Side-chain swaps in a nanobody against S-adenosylmethionine decarboxylase

The starting design was a nanobody sitting against a mostly helical face of S-adenosylmethionine decarboxylase from Bacteroidota. Every structure and binding effect here was computed, not measured, so treat them as presumably sensible guesses.

Target: MEHITPQHKSVTAHIYSLRLWIKTIEPEYLKETFDKLLSSTEFHVLNFSEYFFPVQGYTAIWLLAESHLAIHTFPQNGWCYIELSGCNKDKTNLFREQVGLMDFEIKWETPEMTESSPGDS

Starting nanobody: EVQLVESGGGLVQPGGSLRLSCAASGRTDSIGFMAWYRQAPGKGRELVAGINSKGNTVYADSVKGRFTISRDNAKNTLYLQMNSLRPEDTAVYYCAARLRGSTGPNPRNEDSYDYWGQGTLVTVSS

Here is the predicted structure of the unmutated complex.
């Protein structure tokens, strides 16, 4: 930490969330992309689950030490929904930066990551 | 196959400016992300700046506000405008490119880039 910051930040739990859409739906590419993205941002993956729907698309979730990454594709319109949460601000910011540099169209639901804390409500 | 050729390096005084260019040729429609790296004598290569096909950028903290990366997709050319140059900016500057559809998202991971130029030397002498 070395967290010389406003008083409440050092003692409260914080959840940081990102929600976005990306214009790509191929399941193998998505799994490889997010495996590498989680590794490069040092999120610790505990478990992985996925399911292929014949018509409705592909769903996957990475269970992380302190949170999750979830994706769901919509083949009819070509979009993939992404939801990330985590307790680490820096890792979440790196994830946001790196996904934003990938070569696909992005629509941000959360233009900035969302911060949540029971002490700030 | 893609070939990258850097130009625009040279000797400049502190506080001066240079503009680097990187001409891409070959199958340039396959390029998704481009970057400038630099390597000072006796040091490893480090990211200077990167830009994707949509114009989104990333910069090393040491160059923010002084350097500007840009990309002309019609000419297949990457640029680095370097202003307020300092002696610590002295390095060989390399152009690098990553193919579309790559699953290597980290702009700071050298292994994620598929093609590299041979470099152009920038010397900032006091």
């Amino acid at each position: 930490m070395e967290h010389i910051t406003p008083q409440h930040k050092s003692v409260t739990a914080h959840i940081y969330s990102l929600r976005l859409w990306i214009k790509t739906i191929e399941p193998e590419y998505l799994k490889e992309t997010f495996d590498k993205l989680l590794s490069s941002t040092e999120f610790h993956v505990l478990n992985f689950s996925e399911y292929f729907f014949p018509v409705q698309g592909y769903t996957a979730i990475w269970l992380l030490a302190e949170s999750h990454l979830a994706i769901h594709t919509f083949p009819q319109n070509g979009w993939c929904y992404i939801e990330l949460s985590g307790c680490n601000k820096d890792k979440t910011n790196l994830f946001r930066e790196q996904v934003g540099l990938m070569d696909f169209e992005i629509k941000w639901e959360t233009p900035e990551m969302t911060e949540s804390s029971p002490g700030d409500s | 196959e893609v070939q990258l050729v850097e130009s625009g390096g040279g000797l400049v005084q502190p506080g001066g400016s240079l503009r680097l260019s990187c001409a891409a040729s070959g199958r340039t429609d396959s390029i998704g992300f481009m970057a400038w790296y630099r390597q000072a004598p006796g040091k490893g290569r480090e990211l200077v700046a990167g830009i994707n096909s949509k114009g989104n950028t990333v910069y090393a903290d040491s160059v923010k506000g002084r350097f500007t990366i840009s990309r002309d997709n019609a000419k297949n050319t990457l640029y680095l405008q370097m202003n307020s140059l300092r002696p610590e900016d002295t390095a060989v500057y390399y152009c690098a490119a990553r193919l579309r559809g790559s699953t290597g998202p980290n702009p700071r991971n050298e292994d994620s880039y598929d093609y590299w130029g041979q470099g152009t030397l920038v010397t900032v002498s006091s």

Numbering runs sequentially along each chain, without an antibody scheme. The binder's CDR3 laid T103, P105, N106 and P107 across the target's helices, while R108 formed a salt bridge with target E97. F33 in CDR1 and V58 in CDR2 joined P107 around target L101. From CDR2, S53, K54 and N56 hydrogen-bonded to target D103 and the backbones of F104 and G100, respectively. Each round made one swap in the incumbent, the best design so far.

Round 1 tried G32R in CDR1, where the glycine only grazed target D103. The variant was predicted to bind much more weakly and could not be placed reliably on the target. Arginine might have paired with the aspartate, but the loop probably needed glycine's small size or backbone freedom.

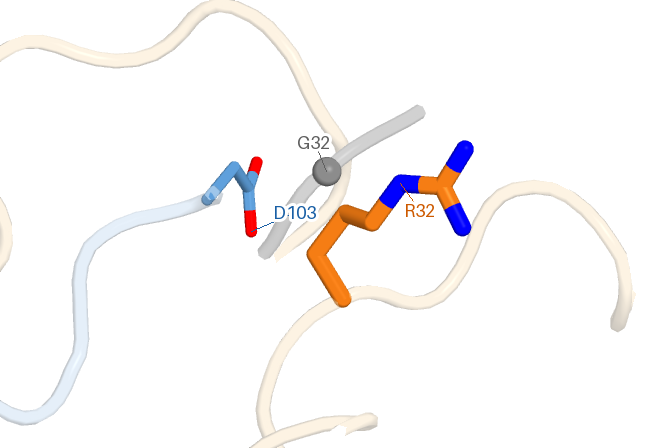
G32R near target D103, with the old side chain gray, the new one orange and target residues blue. The close-ups each come from a single predicted structure, whose polar contacts are dashed; only those that persist from model to model count as bonds in the text.

Round 2 made N106Y in CDR3, replacing an asparagine that rested against target S40 and Q98. Predicted binding was weaker, so the starting design stayed. No dependable arrangement emerged for the complex, and a plausible reading is that the ring was too bulky for this polar spot.

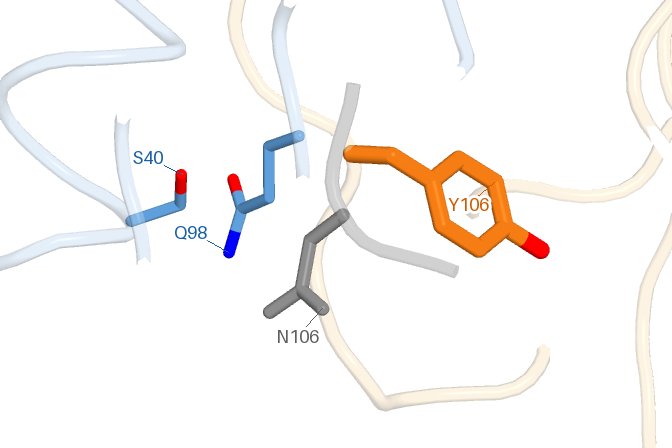
N106Y laid onto the earlier design's pose, with target S40 and Q98.

In round 3, R100G removed a CDR3 side chain that brushed target D103. This design was expected to bind more weakly, and its position on the target was uncertain. The arginine may have offered some attraction to the aspartate, or glycine may have made the loop too floppy.

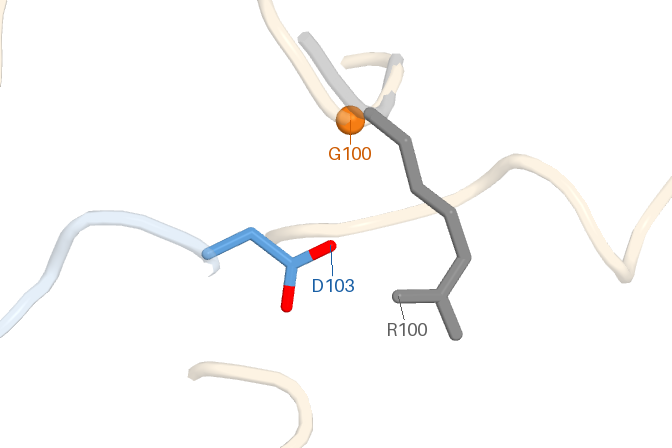
R100G overlaid on the earlier pose, with target D103.

Round 4 brought R108S, at the CDR3 arginine that paired with target E97. Binding was predicted to be far weaker, with no trustworthy placement of the nanobody. Serine is short and uncharged, so losing the salt bridge was the likely cause.

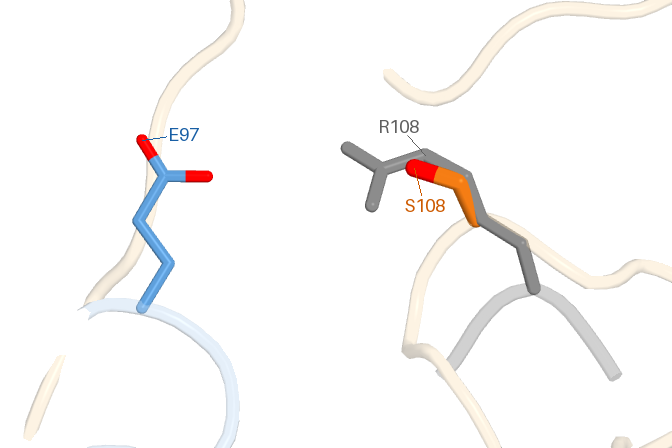
R108S, shown with target E97.

Round 5 tested F33Y, adding a hydroxyl to the CDR1 ring that lay against target L101. The prediction was for weaker binding, and the swap was dropped. The tyrosine's contacts could not be established, but a hydroxyl is costly to bury without a partner, which may have mattered beside a leucine.

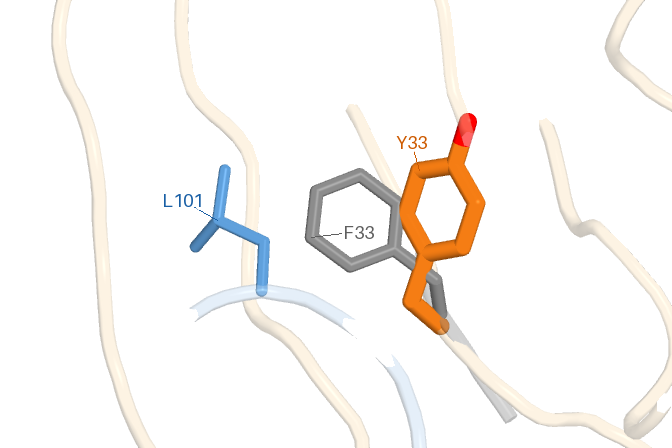
F33Y superimposed on the earlier pose, with target L101.

Round 6 returned to the asparagine beside target S40 and Q98 with N106D. The variant was predicted to bind much more tightly and became the incumbent. Aspartate kept both contacts and added a hydrogen bond to Q98. Further along CDR3, the backbone of S102 gained a hydrogen bond to target Y29, and T103 gained one to target E32. Aspartate is about the size of asparagine but a stronger acceptor, so it probably secured this spot without crowding it and helped the loop settle.

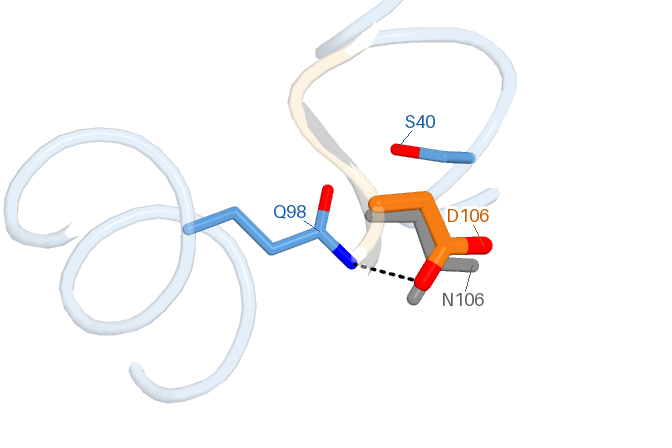
N106D with target S40 and Q98.

With D106 carried forward, round 7 tried G101D at a CDR3 glycine that lightly touched target Y29 and D103. Computed binding was far weaker. The aspartate found no stable partner, and although binder R100 gained a salt bridge to target D103, hydrogen bonds were lost from binder N52 to the target G100 backbone, S102 to target Y29, and T103 to target E32. A charged side chain here apparently reshaped the loop.

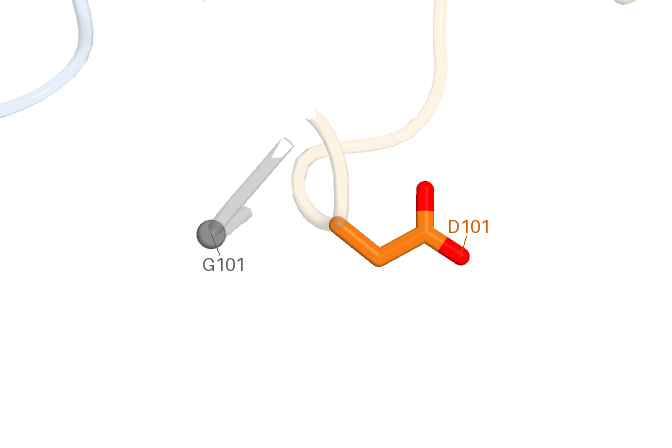
G101D, with no target residue close enough to be drawn.

Round 8 made R108F, again replacing the salt-bridge partner of target E97. The result was predicted to bind much more weakly than the incumbent. Phenylalanine made no lasting target contact, and binder V58 also came away from E97. Since neither a small polar residue nor a large aromatic one could stand in, arginine's charge and reach were probably what counted.

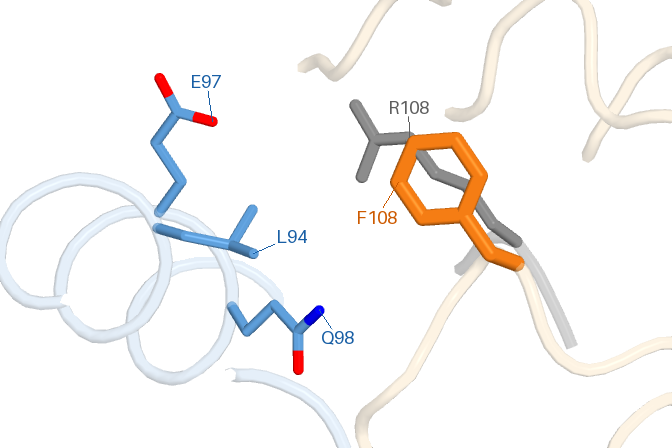
R108F with target L94, E97 and Q98.

Round 9 introduced S112D at a CDR3 serine with no consistent target contact. This design was predicted to bind more tightly and took over as incumbent. The aspartate made no consistent contact either, and binder P105 lost its contact with target M102, so the contacts did not explain the gain. An effect on loop shape or longer-range electrostatics is possible.

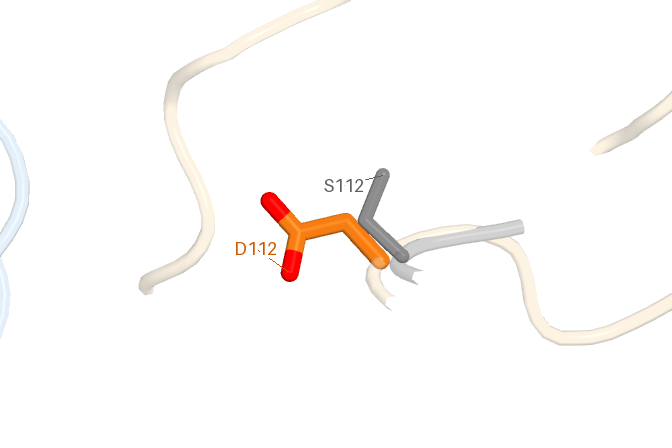
S112D, with no target residue near enough to show.

Round 10, on the design carrying D106 and D112, tried D106E. The aspartate had sat against target S40 and hydrogen-bonded to Q98. Predicted binding weakened sharply, and the nanobody had no clear seat on the target. Glutamate keeps the charge but adds a methylene. Together with the tyrosine result, that suggests there was room only for a short side chain.

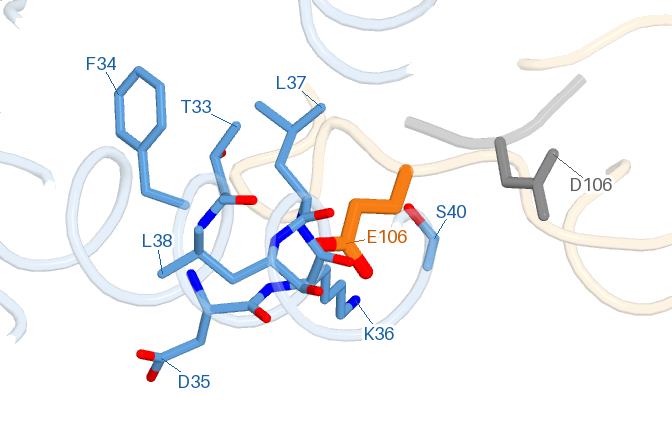
D106E laid onto the earlier pose, with target residues including K36, L37 and S40.

In round 11 the swap was T103E. This CDR3 threonine nestled among target Y29, E32, T33 and K36, hydrogen-bonding to E32 and K36. The variant was expected to bind far more weakly. Glutamate held no steady contact, binder S102 lost its bond to target Y29, and D106 no longer rested on target S40 and Q98, though P105 picked up Q98. Extra length and repulsion from target E32 likely outweighed any attraction to K36.

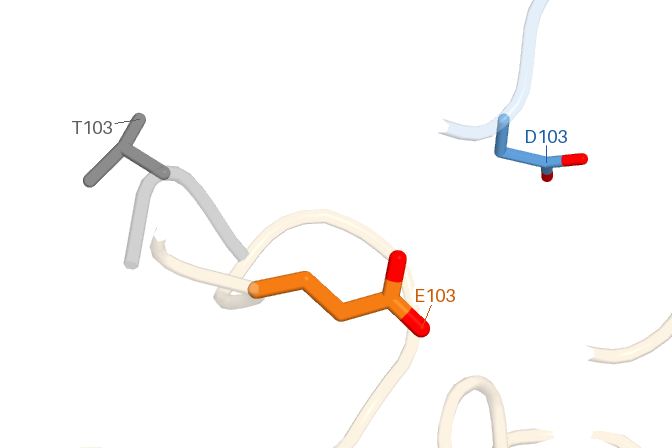
T103E with the old binder laid onto the new pose, showing target D103.

Round 12 made R98H at the base of CDR3, where the arginine only just reached target L101. Much weaker binding was predicted. Histidine did not hold on to the target. Binder G104 gained a backbone hydrogen bond to target K36, and D112 a salt bridge to the same lysine, but S102 and T103 lost their hold on target Y29, and T103 its bond to E32. The arginine may have been supporting the loop's shape.

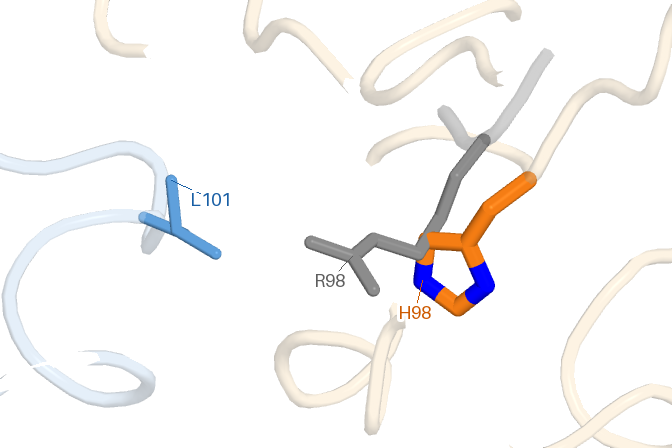
R98H, shown with target L101.

Round 13 moved to CDR2 with N52Y, replacing an asparagine that hydrogen-bonded to the backbone of target G100. The design was predicted to bind much more weakly, and its docking was too uncertain to read contacts from. Tyrosine probably could not reproduce that short-range bond or fit so close to the target's main chain.

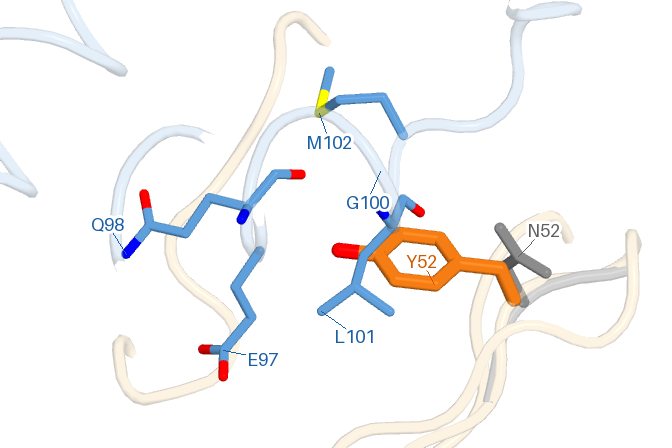
N52Y overlaid on the earlier pose, with target E97, Q98, G100, L101 and M102.

Round 14 tested T57K, at a CDR2 threonine in marginal contact with target L101. Predicted binding was essentially unchanged, and the incumbent stayed. Lysine touched L101 just as faintly, which suggests that this side chain pointed mostly away from the interface.

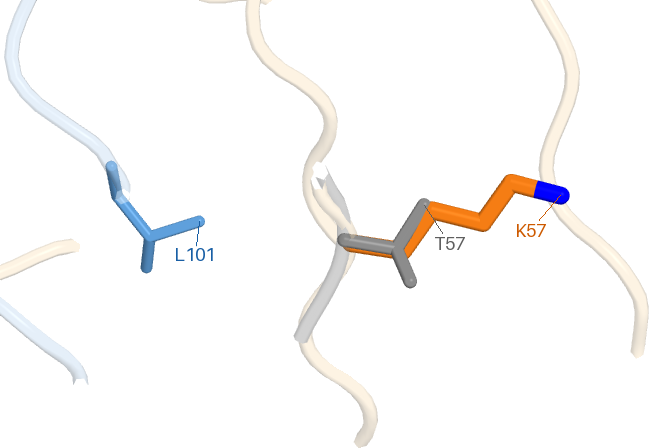
T57K with target L101.

Round 15 tried P105V, where the CDR3 proline leaned on target K36 and L37. The variant was predicted to bind about as tightly as the incumbent and was not kept. Valine preserved both contacts and reached target M102, while binder N52 came against target L101. A compact nonpolar side chain seemed sufficient here, and the added contacts brought no clear benefit.

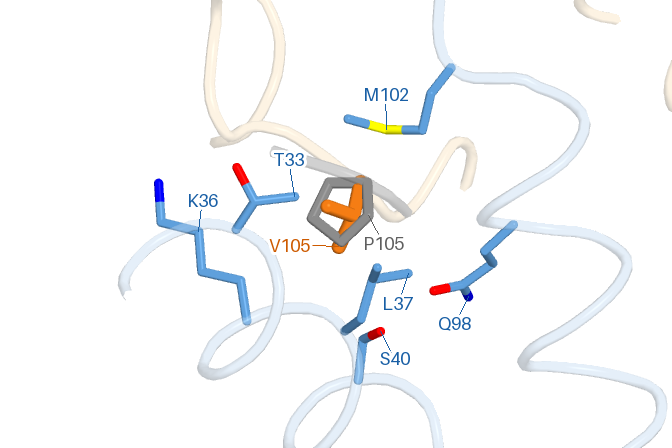
P105V with target T33, K36, L37, S40, Q98 and M102.

The best design overall was the incumbent from round 9, carrying N106D and S112D. It was predicted to bind much more tightly than the start, with moderate confidence in its modelled interface.

Final nanobody: EVQLVESGGGLVQPGGSLRLSCAASGRTDSIGFMAWYRQAPGKGRELVAGINSKGNTVYADSVKGRFTISRDNAKNTLYLQMNSLRPEDTAVYYCAARLRGSTGPDPRNEDDYDYWGQGTLVTVSS

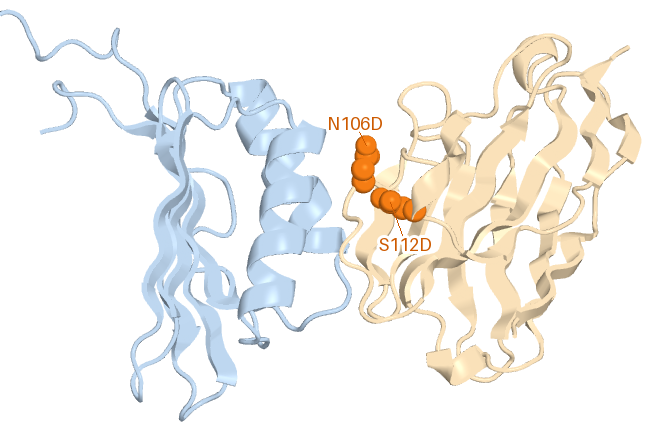
The whole final complex, target pale blue and binder pale orange, with the N106D and S112D side chains as orange spheres.

For this target, the predictions favored a CDR3 fitted closely to the helices. That meant a short hydrogen-bond acceptor at binder position 106 for target Q98, with aspartate the best of those tried, threonine at 103 for target E32 and K36, and arginine at 108 for target E97. Proline or valine served at 105, against target K36 and L37. Target L101 was covered by the binder's nonpolar F33, V58 and P107, while N52 and N56 bonded to the target G100 backbone, although V58, P107 and N56 were never varied. Aspartate at binder position 112 helped for reasons that remained unclear.

The predictions went against larger side chains at binder positions 52, 103 and 106, a hydroxyl on F33, and loss of the positive charge at 108. They also favored keeping G32, G101, R98 and R100, which hardly met the target but may have held the binder's loops in shape.